# Changing a minibinder against a Burkholderia DUF2384 protein

The target is a DUF2384 domain-containing protein from Burkholderia, possibly just one domain of it.

Target sequence: MIRLEQYYAGDDVWKNFSDLFAKFKDFPEVRDLAKALNGHLDLAYTIYWVAGPTSAQKWISSNVPALDNISPIDCTDDPELIKRLRECLMRMPS

Starting binder: MDIKDIIEEYLLEQIKVYKINSKDFKMSGSSDDEYIYIEAINEALIILYLVPAGSDSVIKEAAKKYGYSEERVKALLIRFKAFIKKLNQ

Predicted complex (target, then binder):
């Protein structure tokens, strides 16, 4: 089983990537996503764009094969699982 | 490792990740395998086009040529640079 956090190249890479989507941070839909993601605003606005504005709420509750069949919400309380989610987002076709 | 080998390693890794996450593909009417290879080929072509420069004008030109958003092209460069960083340990 490939675990994506093994490929995580550092928080600076994540910041460069997620900053592309920071323009969405004040959208009500993104604020709702952030609440569901335990306050992780950078994950929220990144997921909003990568998963799509209409699909993002469903996606964060869905078991995702690339996350080893857990949900994005399940990742938010574990630093290693946050790296897995971040790496997944950086690799998704978008 | 030369640039050809680096791009090949990147494509193999991306194909593996895309196969794991194939249920989230949005492409209507395409098989998961076909979509995966089309995306990997497009990424390789964009990387080869952008590696020498990566300026705003080159990013815009690549986005137009391959039908991608500028954000997608920028994201691809960031992912490729992260891949290079991991190869160098």
């Amino acid at each position: 089983m490939i675990r994506l956090e093994q490929y995580y190249a550092g928080d600076d890479v994540w910041k460069n990537f997620s900053d592309l989507f920071a323009k969405f941070k004040d959208f009500p839909e993104v604020r709702d996503l952030a609440k569901a993601l335990n306050g992780h605003l950078d994950l929220a606005y990144t997921i909003y764009w990568v998963a799509g504005p209409t699909s993002a709420q469903k996606w964060i509750s869905s078991n995702v094969p690339a996350l080893d069949n857990i949900s994005p919400i399940d990742c938010t309380d574990d630093p290693e699982l946050i790296k897995r989610l971040r790496e997944c987002l950086m690799r998704m076709p978008s | 490792m030369d640039i050809k080998d680096i791009i090949e390693e990147y494509l193999l890794e991306q194909i593996k990740v895309y196969k794991i996450n194939s249920k989230d593909f949005k492409m209507s009417g395409s098989s998961d395998d076909e979509y995966i290879y089309i995306e990997a080929i497009n990424e390789a072509l964009i990387i080869l086009y952008l590696v020498p420069a990566g300026s705003d004008s080159v990013i815009k030109e690549a986005a137009k040529k391959y039908g991608y958003s500028e954000e997608r092209v920028k994201a691809l460069l960031i992912r490729f640079k992260a891949f290079i960083k991991k190869l160098n340990q």

Every structure and outcome here is a computed prediction, not an experimental measurement.

## Gln14Lys + Ile20Gln + Phe25Tyr + Ile78Lys

This variant's engagement with the target likely fades relative to the starting design. Originally, binder Gln14 hydrogen-bonds to target Arg91, while Ile20, Phe25 and Ile78 rest against target Ile2, Pro93 and the Asn16/Phe17/Leu20 patch, respectively. The changes make those greasy side chains more polar and put a positive charge near Arg91. Any could hurt, but the variant has no reliable modelled pose to inspect.

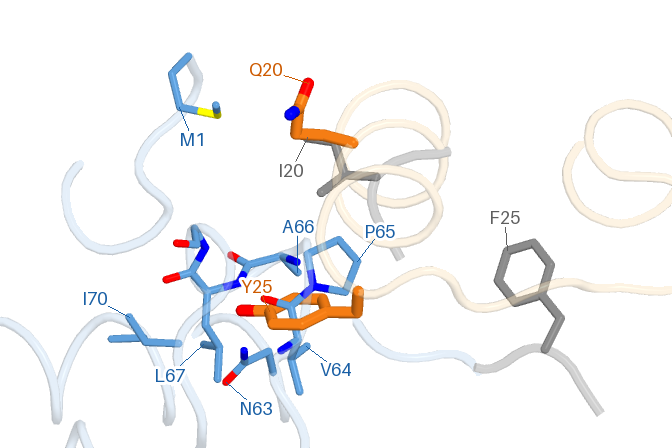
Phe25Tyr and Ile20Gln overlaid on the earlier pose near target Met1 and Asn63 to Asp68, with old side chains gray, new ones orange and target residues blue. Only one of the repeated predictions is pictured each time, with dashes for its possible hydrogen bonds; some don't hold up in repeat predictions, and the text doesn't count them.

## Val17Asp + Ile20Lys + Ile78Thr

With these changes in place, predicted binding is weaker than for the best design so far. Val17 and Ile20, on binder helix 1, lie against target Arg91 and Ile2, and Ile78 lies on helix 4. No trustworthy pose emerges. Charged and polar groups are costly to shield from water, which may explain the loss.

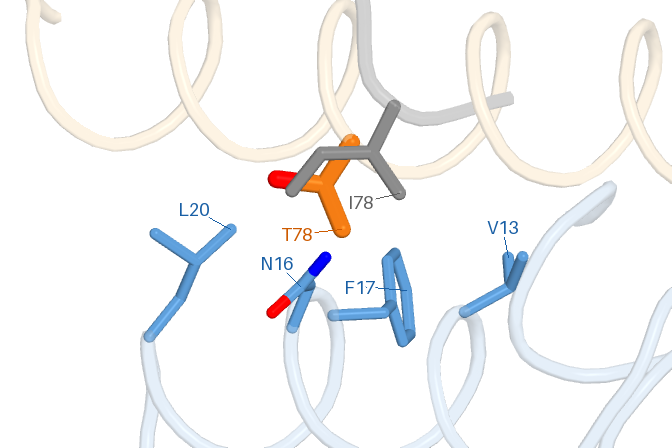
Ile78Thr overlaid on the earlier pose, with target Val13, Asn16, Phe17 and Leu20.

## Tyr18Phe + Arg72Tyr + Ala75Leu + Ile78Leu

Basically, these changes leave predicted binding where it was. Binder Phe18 and Tyr72 turn glancing contacts into packing against target Pro93, and Leu75 reaches Met90 as well as Phe17. However, Leu78 keeps only target Asn16, and the salt bridge from binder Glu13 to target Arg91 disappears. Gains and losses may cancel, and the starting design stays.

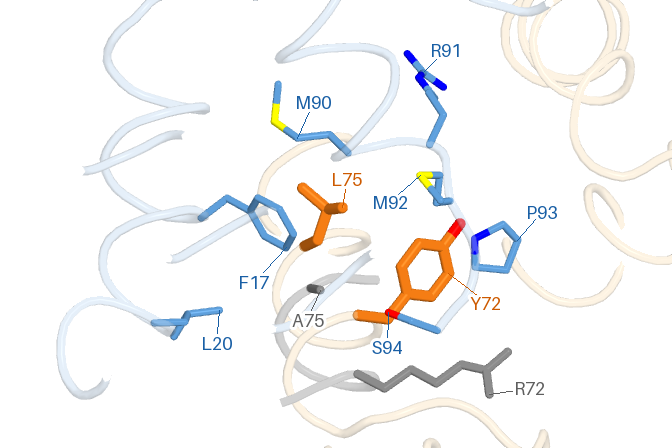
Arg72Tyr and Ala75Leu with target Phe17, Leu20 and Met90 to Ser94.

## Glu13Asp + Ala75Pro + Lys85Met

With these changes introduced, predicted affinity falls, and the binder's placement becomes uncertain. Aspartate shortens the reach of binder Glu13 toward target Arg91, and methionine cannot reproduce Lys85's salt bridge to target Asp12. Proline, lacking a backbone NH, may also distort helix 4 where Ala75 meets target Phe17.

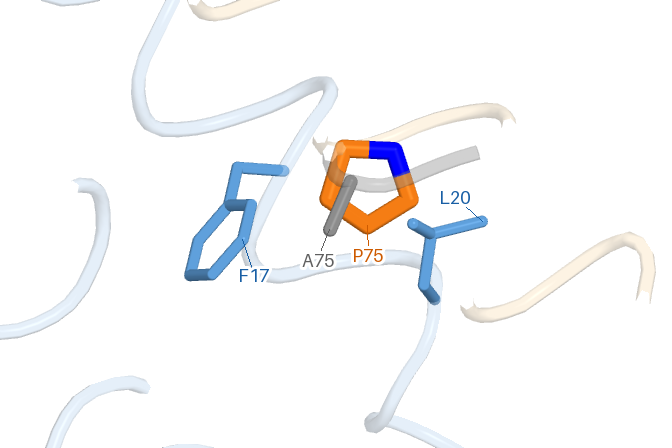
Ala75Pro beside target Phe17 and Leu20.

## Ile20Met + Lys26Ile + Arg72Glu + Ile78His

Engagement with the target likely weakens in this variant, which yields no dependable pose. Binder Lys26 has no consistent target contact, and Arg72 only grazes the surface. The likelier causes are a polar histidine facing target Phe17 and Leu20, or a flexible methionine replacing branched Ile20 against target Ile2.

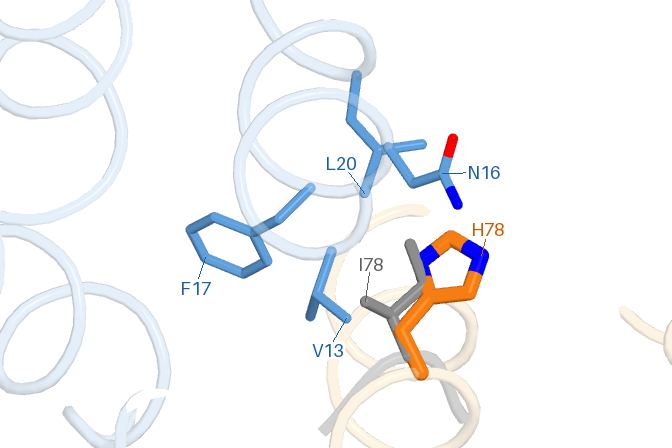
Ile78His overlaid on the earlier pose, with target Val13, Asn16, Phe17 and Leu20.

## Glu71Asp + Lys74Met + Ala75Leu + Lys86Arg

With these in place, modelled binding is weaker than for the best design so far. Binder Glu71 lies against target Phe21 and Trp49 and pairs with Lys23; aspartate offers less carbon for that packing. Binder Lys74 touches target Leu20, and Lys86 hydrogen-bonds to target Gln6's backbone. The new pose is unresolved, but Ala75Leu was tolerated earlier, so suspicion leans toward the other changes.

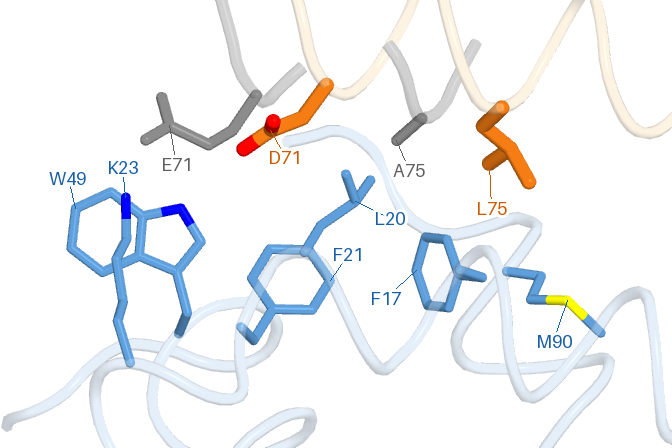
Glu71Asp and Ala75Leu with target Phe17, Leu20, Phe21, Lys23, Trp49 and Met90.

## Val17Ala + Ala75Ser + Ile78Ala

Basically, this set pushes predicted binding neither up nor down, and it is not kept. Binder Ala78 only brushes the target, while Ser75 retains target Phe17. The pose shifts, bringing binder Lys16 and Ala17 against target Tyr7 and again breaking the Glu13 salt bridge. Bulk at position 78 thus seems dispensable when the binder can resettle.

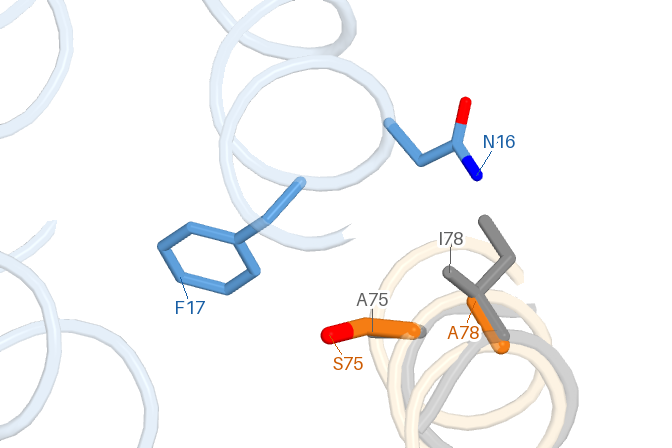
Ile78Ala and Ala75Ser near target Asn16 and Phe17, with the old binder overlaid on the new pose.

## Tyr18Glu + Asn21Pro + Lys85Arg

Once these changes are introduced, expected affinity drops and no clear pose remains. Binder Tyr18 only skims target Arg91, whereas Asn21 sits against target Ala66, and proline there could disrupt helix 1. Arginine preserves Lys85's charge, but its broader tip may fit differently between target Asp12 and the Ala9 backbone.

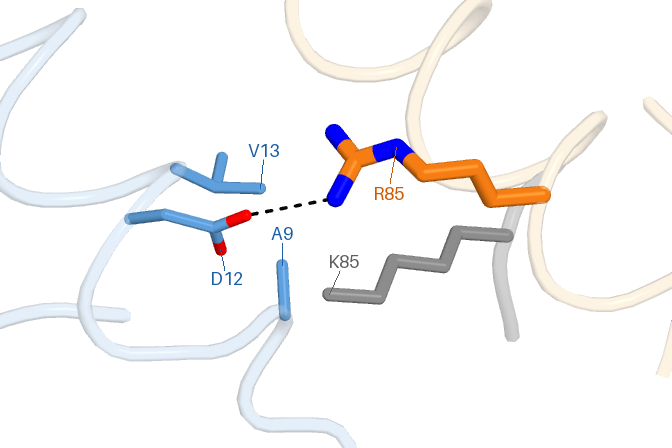
Lys85Arg with target Ala9, Asp12 and Val13.

## Glu13Lys + Ser69Ala + Glu71Gln

This variant's hold on the target likely loosens. Binder Ser69, in a loop, has only a marginal contact with target Trp49. Lys13 would face target Arg91 with a like charge, and Gln71 gives up the salt bridge to target Lys23 while staying polar. Repulsion is plausible, though the pose is too uncertain to show it.

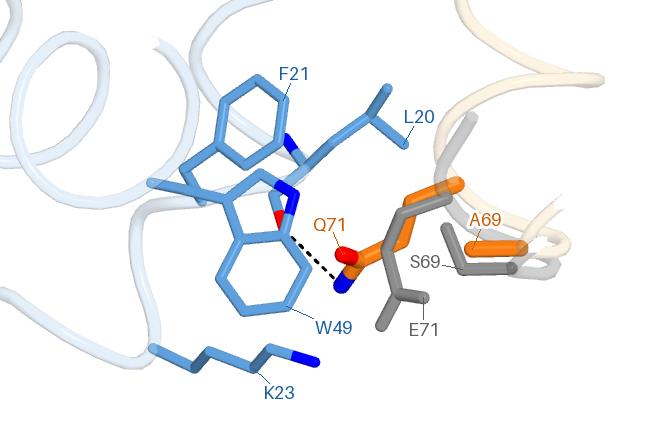
Glu71Gln and Ser69Ala with target Leu20, Phe21, Lys23 and Trp49.

## Tyr18Ile + Ala53Ser + Ala82Gly + Lys86Ile

With this set in place, predicted binding about matches the best design so far, which stays. Binder Ile18 and Ser53 make no lasting target contact, and Gly82 loosens the contact with target Val13. Ile86 trades the hydrogen bond to target Gln6 for packing against Ala9, while keeping Tyr7. That hydrogen bond appears replaceable here.

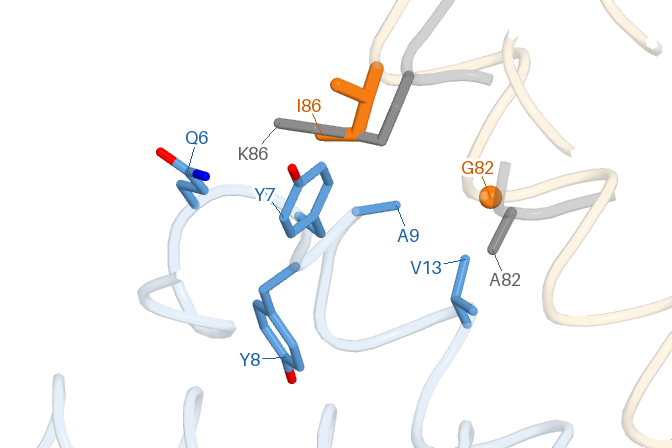
Lys86Ile and Ala82Gly with target Gln6 to Ala9 and Val13.

## Glu13Met + Lys74Glu + Arg79Lys

Basically, these changes push predicted binding downward, leaving no credible pose. Met13 removes the binder's charge partner for target Arg91, and Glu74 puts a shorter, acidic side chain by target Leu20. Lys79 stays positive but may not reproduce Arg79's hydrogen bond to the backbone of target Met90. Their effects cannot be separated.

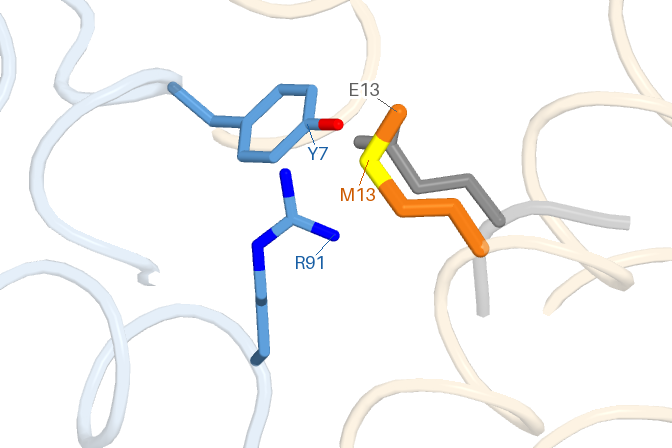
Glu13Met between target Tyr7 and Arg91.

## Glu13Tyr + Ile20Glu + Lys86Arg

With these introduced, computed affinity declines, and the binder cannot be placed with confidence. A bulky ring replaces binder Glu13 beside target Tyr7 and Arg91, and a charge replaces Ile20 against greasy target Ile2. Either could be a poor match. Arginine at binder position 86, near target Gln6, may also contribute.

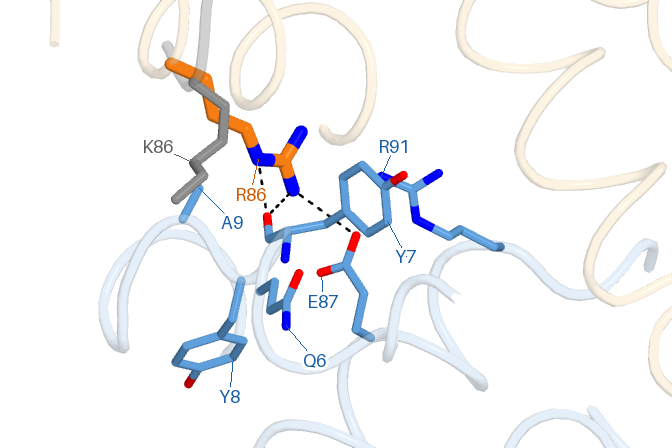
Lys86Arg with target Gln6 to Ala9, Glu87 and Arg91.

## Phe25Trp + Arg72Gln + Arg79Val

This variant's engagement likely diminishes, and its pose is unreliable. Binder Phe25 sits in a loop against target Pro93, where a larger ring may not fit. Gln72 alters a peripheral contact, and Val79 cannot make the side-chain hydrogen bond to target Met90. The earlier contacts do not single out a cause.

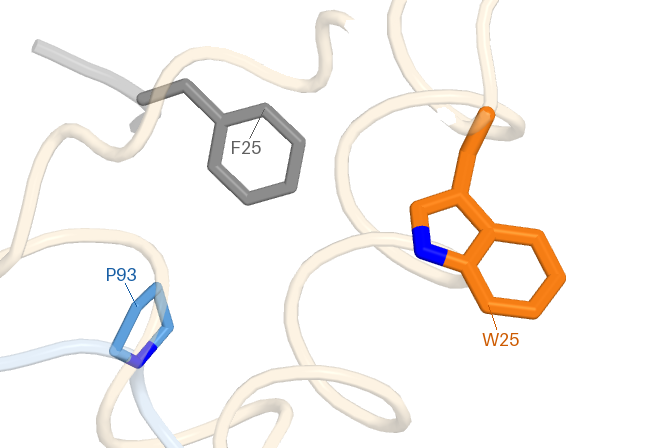
Phe25Trp overlaid on the earlier pose beside target Pro93.

## Met27Ala + Glu71Ile + Ala82Gly

With these changes in place, predicted binding is stronger, and this becomes the best design so far. Binder Ile71 gives up the salt bridge to target Lys23 but keeps Phe21 and Trp49. Those aromatic rings plausibly prefer a hydrocarbon neighbor, which neither aspartate nor glutamine supplied. Binder position 27 has no steady target contact and Gly82 only grazes target Ala9 and Val13, so Ile71 is the likeliest contributor, though it is not isolated. Binder Arg79 now sits close to the like charge of target Arg91.

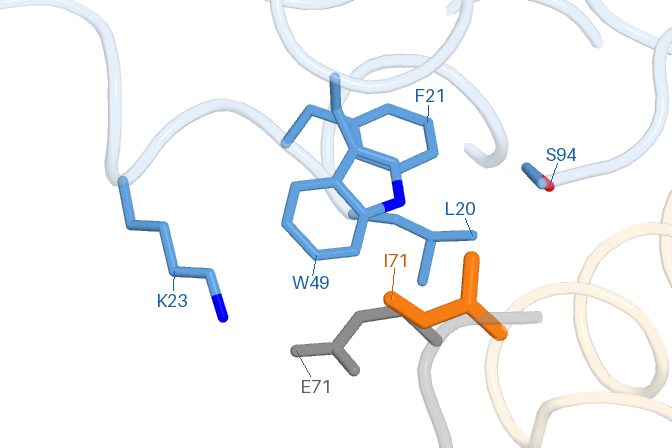
Glu71Ile with target Leu20, Phe21, Lys23, Trp49 and Ser94.

## Asp24Ala + Ile36Val + Arg72Glu + Arg79Val

Basically, this set pushes predicted binding sharply upward, and all of it is carried forward. Binder Val79 loses the hydrogen bond to target Met90 but still lies against Met90 and Arg91, now without a competing positive charge. Binder Gln14 and Tyr18 settle against target Arg91, and Tyr18 also reaches Pro93. Ala24 gives up contacts with target Pro65 and Ala66, Glu72 leaves Pro93 and brushes Ser94, and Val36 has no steady target contact.

Relief of repulsion is an attractive explanation. Yet Arg79Val and Arg72Glu each appeared in a variant predicted to bind more weakly, so any benefit seems to depend on the accompanying residues.

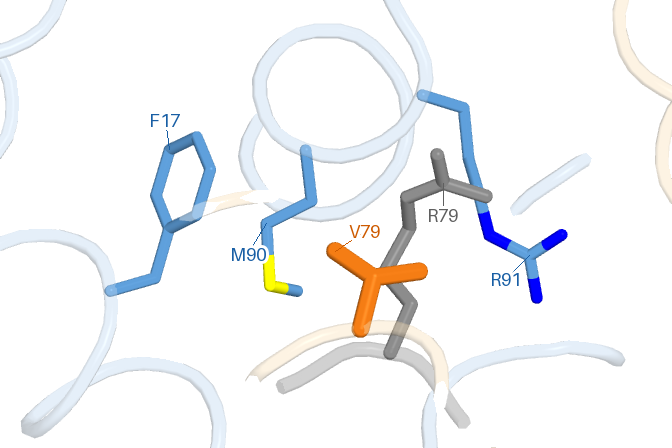
Arg79Val with target Phe17, Met90 and Arg91.

## Ser28Asn + Glu39Asn + Glu43Asp + Tyr68Lys

With these introduced, predicted affinity rises, giving a new best design so far. Asn39, on binder helix 2, keeps the contact with target Pro93, Lys68 lightly touches target Ser94, and Asn28 and Asp43 make no regular contact. Elsewhere, binder Ala24 gains target Met92, while Gln14 loses its packing against target Arg91. These small shifts do not clearly explain the gain.

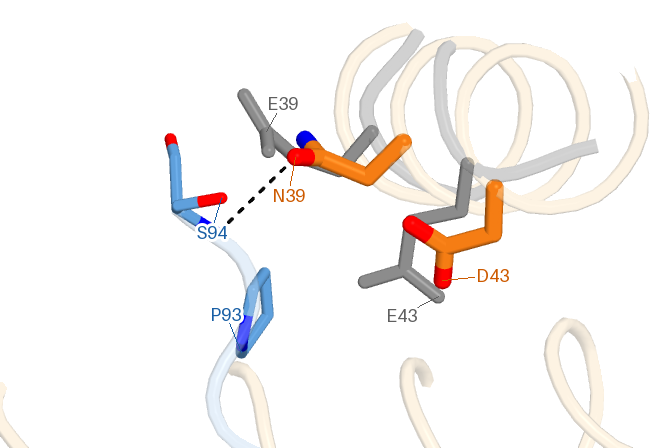
Glu39Asn and Glu43Asp near target Pro93 and Ser94.

## Glu13Arg + Ile20Val + Lys85Leu + Lys86Ile

This variant's engagement likely fades steeply, and no convincing pose survives. The changes remove the binder's salt bridges to target Arg91 and Asp12, along with its hydrogen bonds to the Gln6 and Ala9 backbones. Arg13 may also repel Arg91, and Val20 offers less surface to target Ile2 and Leu4. Lys86Ile was tolerated earlier, making the other changes more suspect.

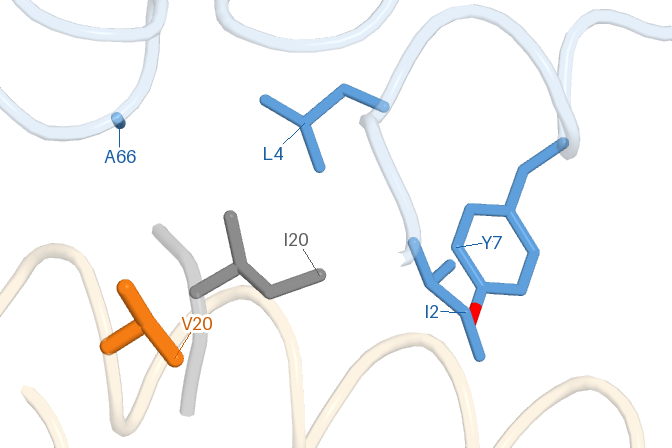
Ile20Val overlaid on the earlier pose, with target Ile2, Leu4, Tyr7 and Ala66.

## The best design overall

The best design is the Ser28Asn + Glu39Asn + Glu43Asp + Tyr68Lys variant, which also carries Met27Ala + Glu71Ile + Ala82Gly and Asp24Ala + Ile36Val + Arg72Glu + Arg79Val. Its interface is modelled with confidence, and it is predicted to bind far better than the start.

Final binder: MDIKDIIEEYLLEQIKVYKINSKAFKANGSSDDEYVYINAINDALIILYLVPAGSDSVIKEAAKKYGKSEIEVKALLIVFKGFIKKLNQ

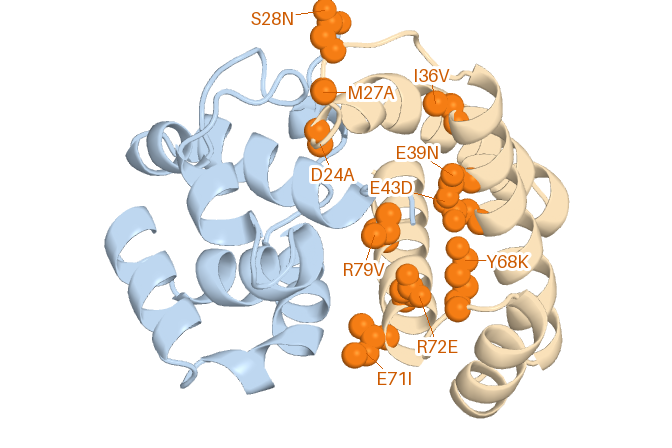
The whole final complex, with the target pale blue, the binder pale orange and side chains that differ from the start as orange spheres.

## What the predictions favor

The predictions favor a largely nonpolar face on binder helix 4: isoleucine at 71 against target Phe21 and Trp49, and, in this context, valine at 79 against Met90 and Arg91. Binder Ala75 and Ile78 cover target Phe17, though leucine or a smaller residue can be tolerated at either. Lysines remain favored at 74, over target Leu20, and at 85, paired with target Asp12. Position 86 can accept lysine or isoleucine.

On binder helix 1, they favor Glu13, Gln14, Val17 and Tyr18 around target Arg91, Ile20 against target Ile2 and Leu4, and Asn21 hydrogen-bonding to the target backbone at Cys88 and Arg91. Binder Phe25 ends up against target Ala51, Trp59 and Met92. Every variant replacing Glu13, Ile20, Phe25 or Lys85 is predicted to bind more weakly, although the Glu13 salt bridge itself can lapse without a net loss.

The predictions discourage positive charge beside target Arg91, prolines in the contacting helices, and polar side chains at binder positions 20 and 78. Because every variant combines several changes, each preference remains an inference.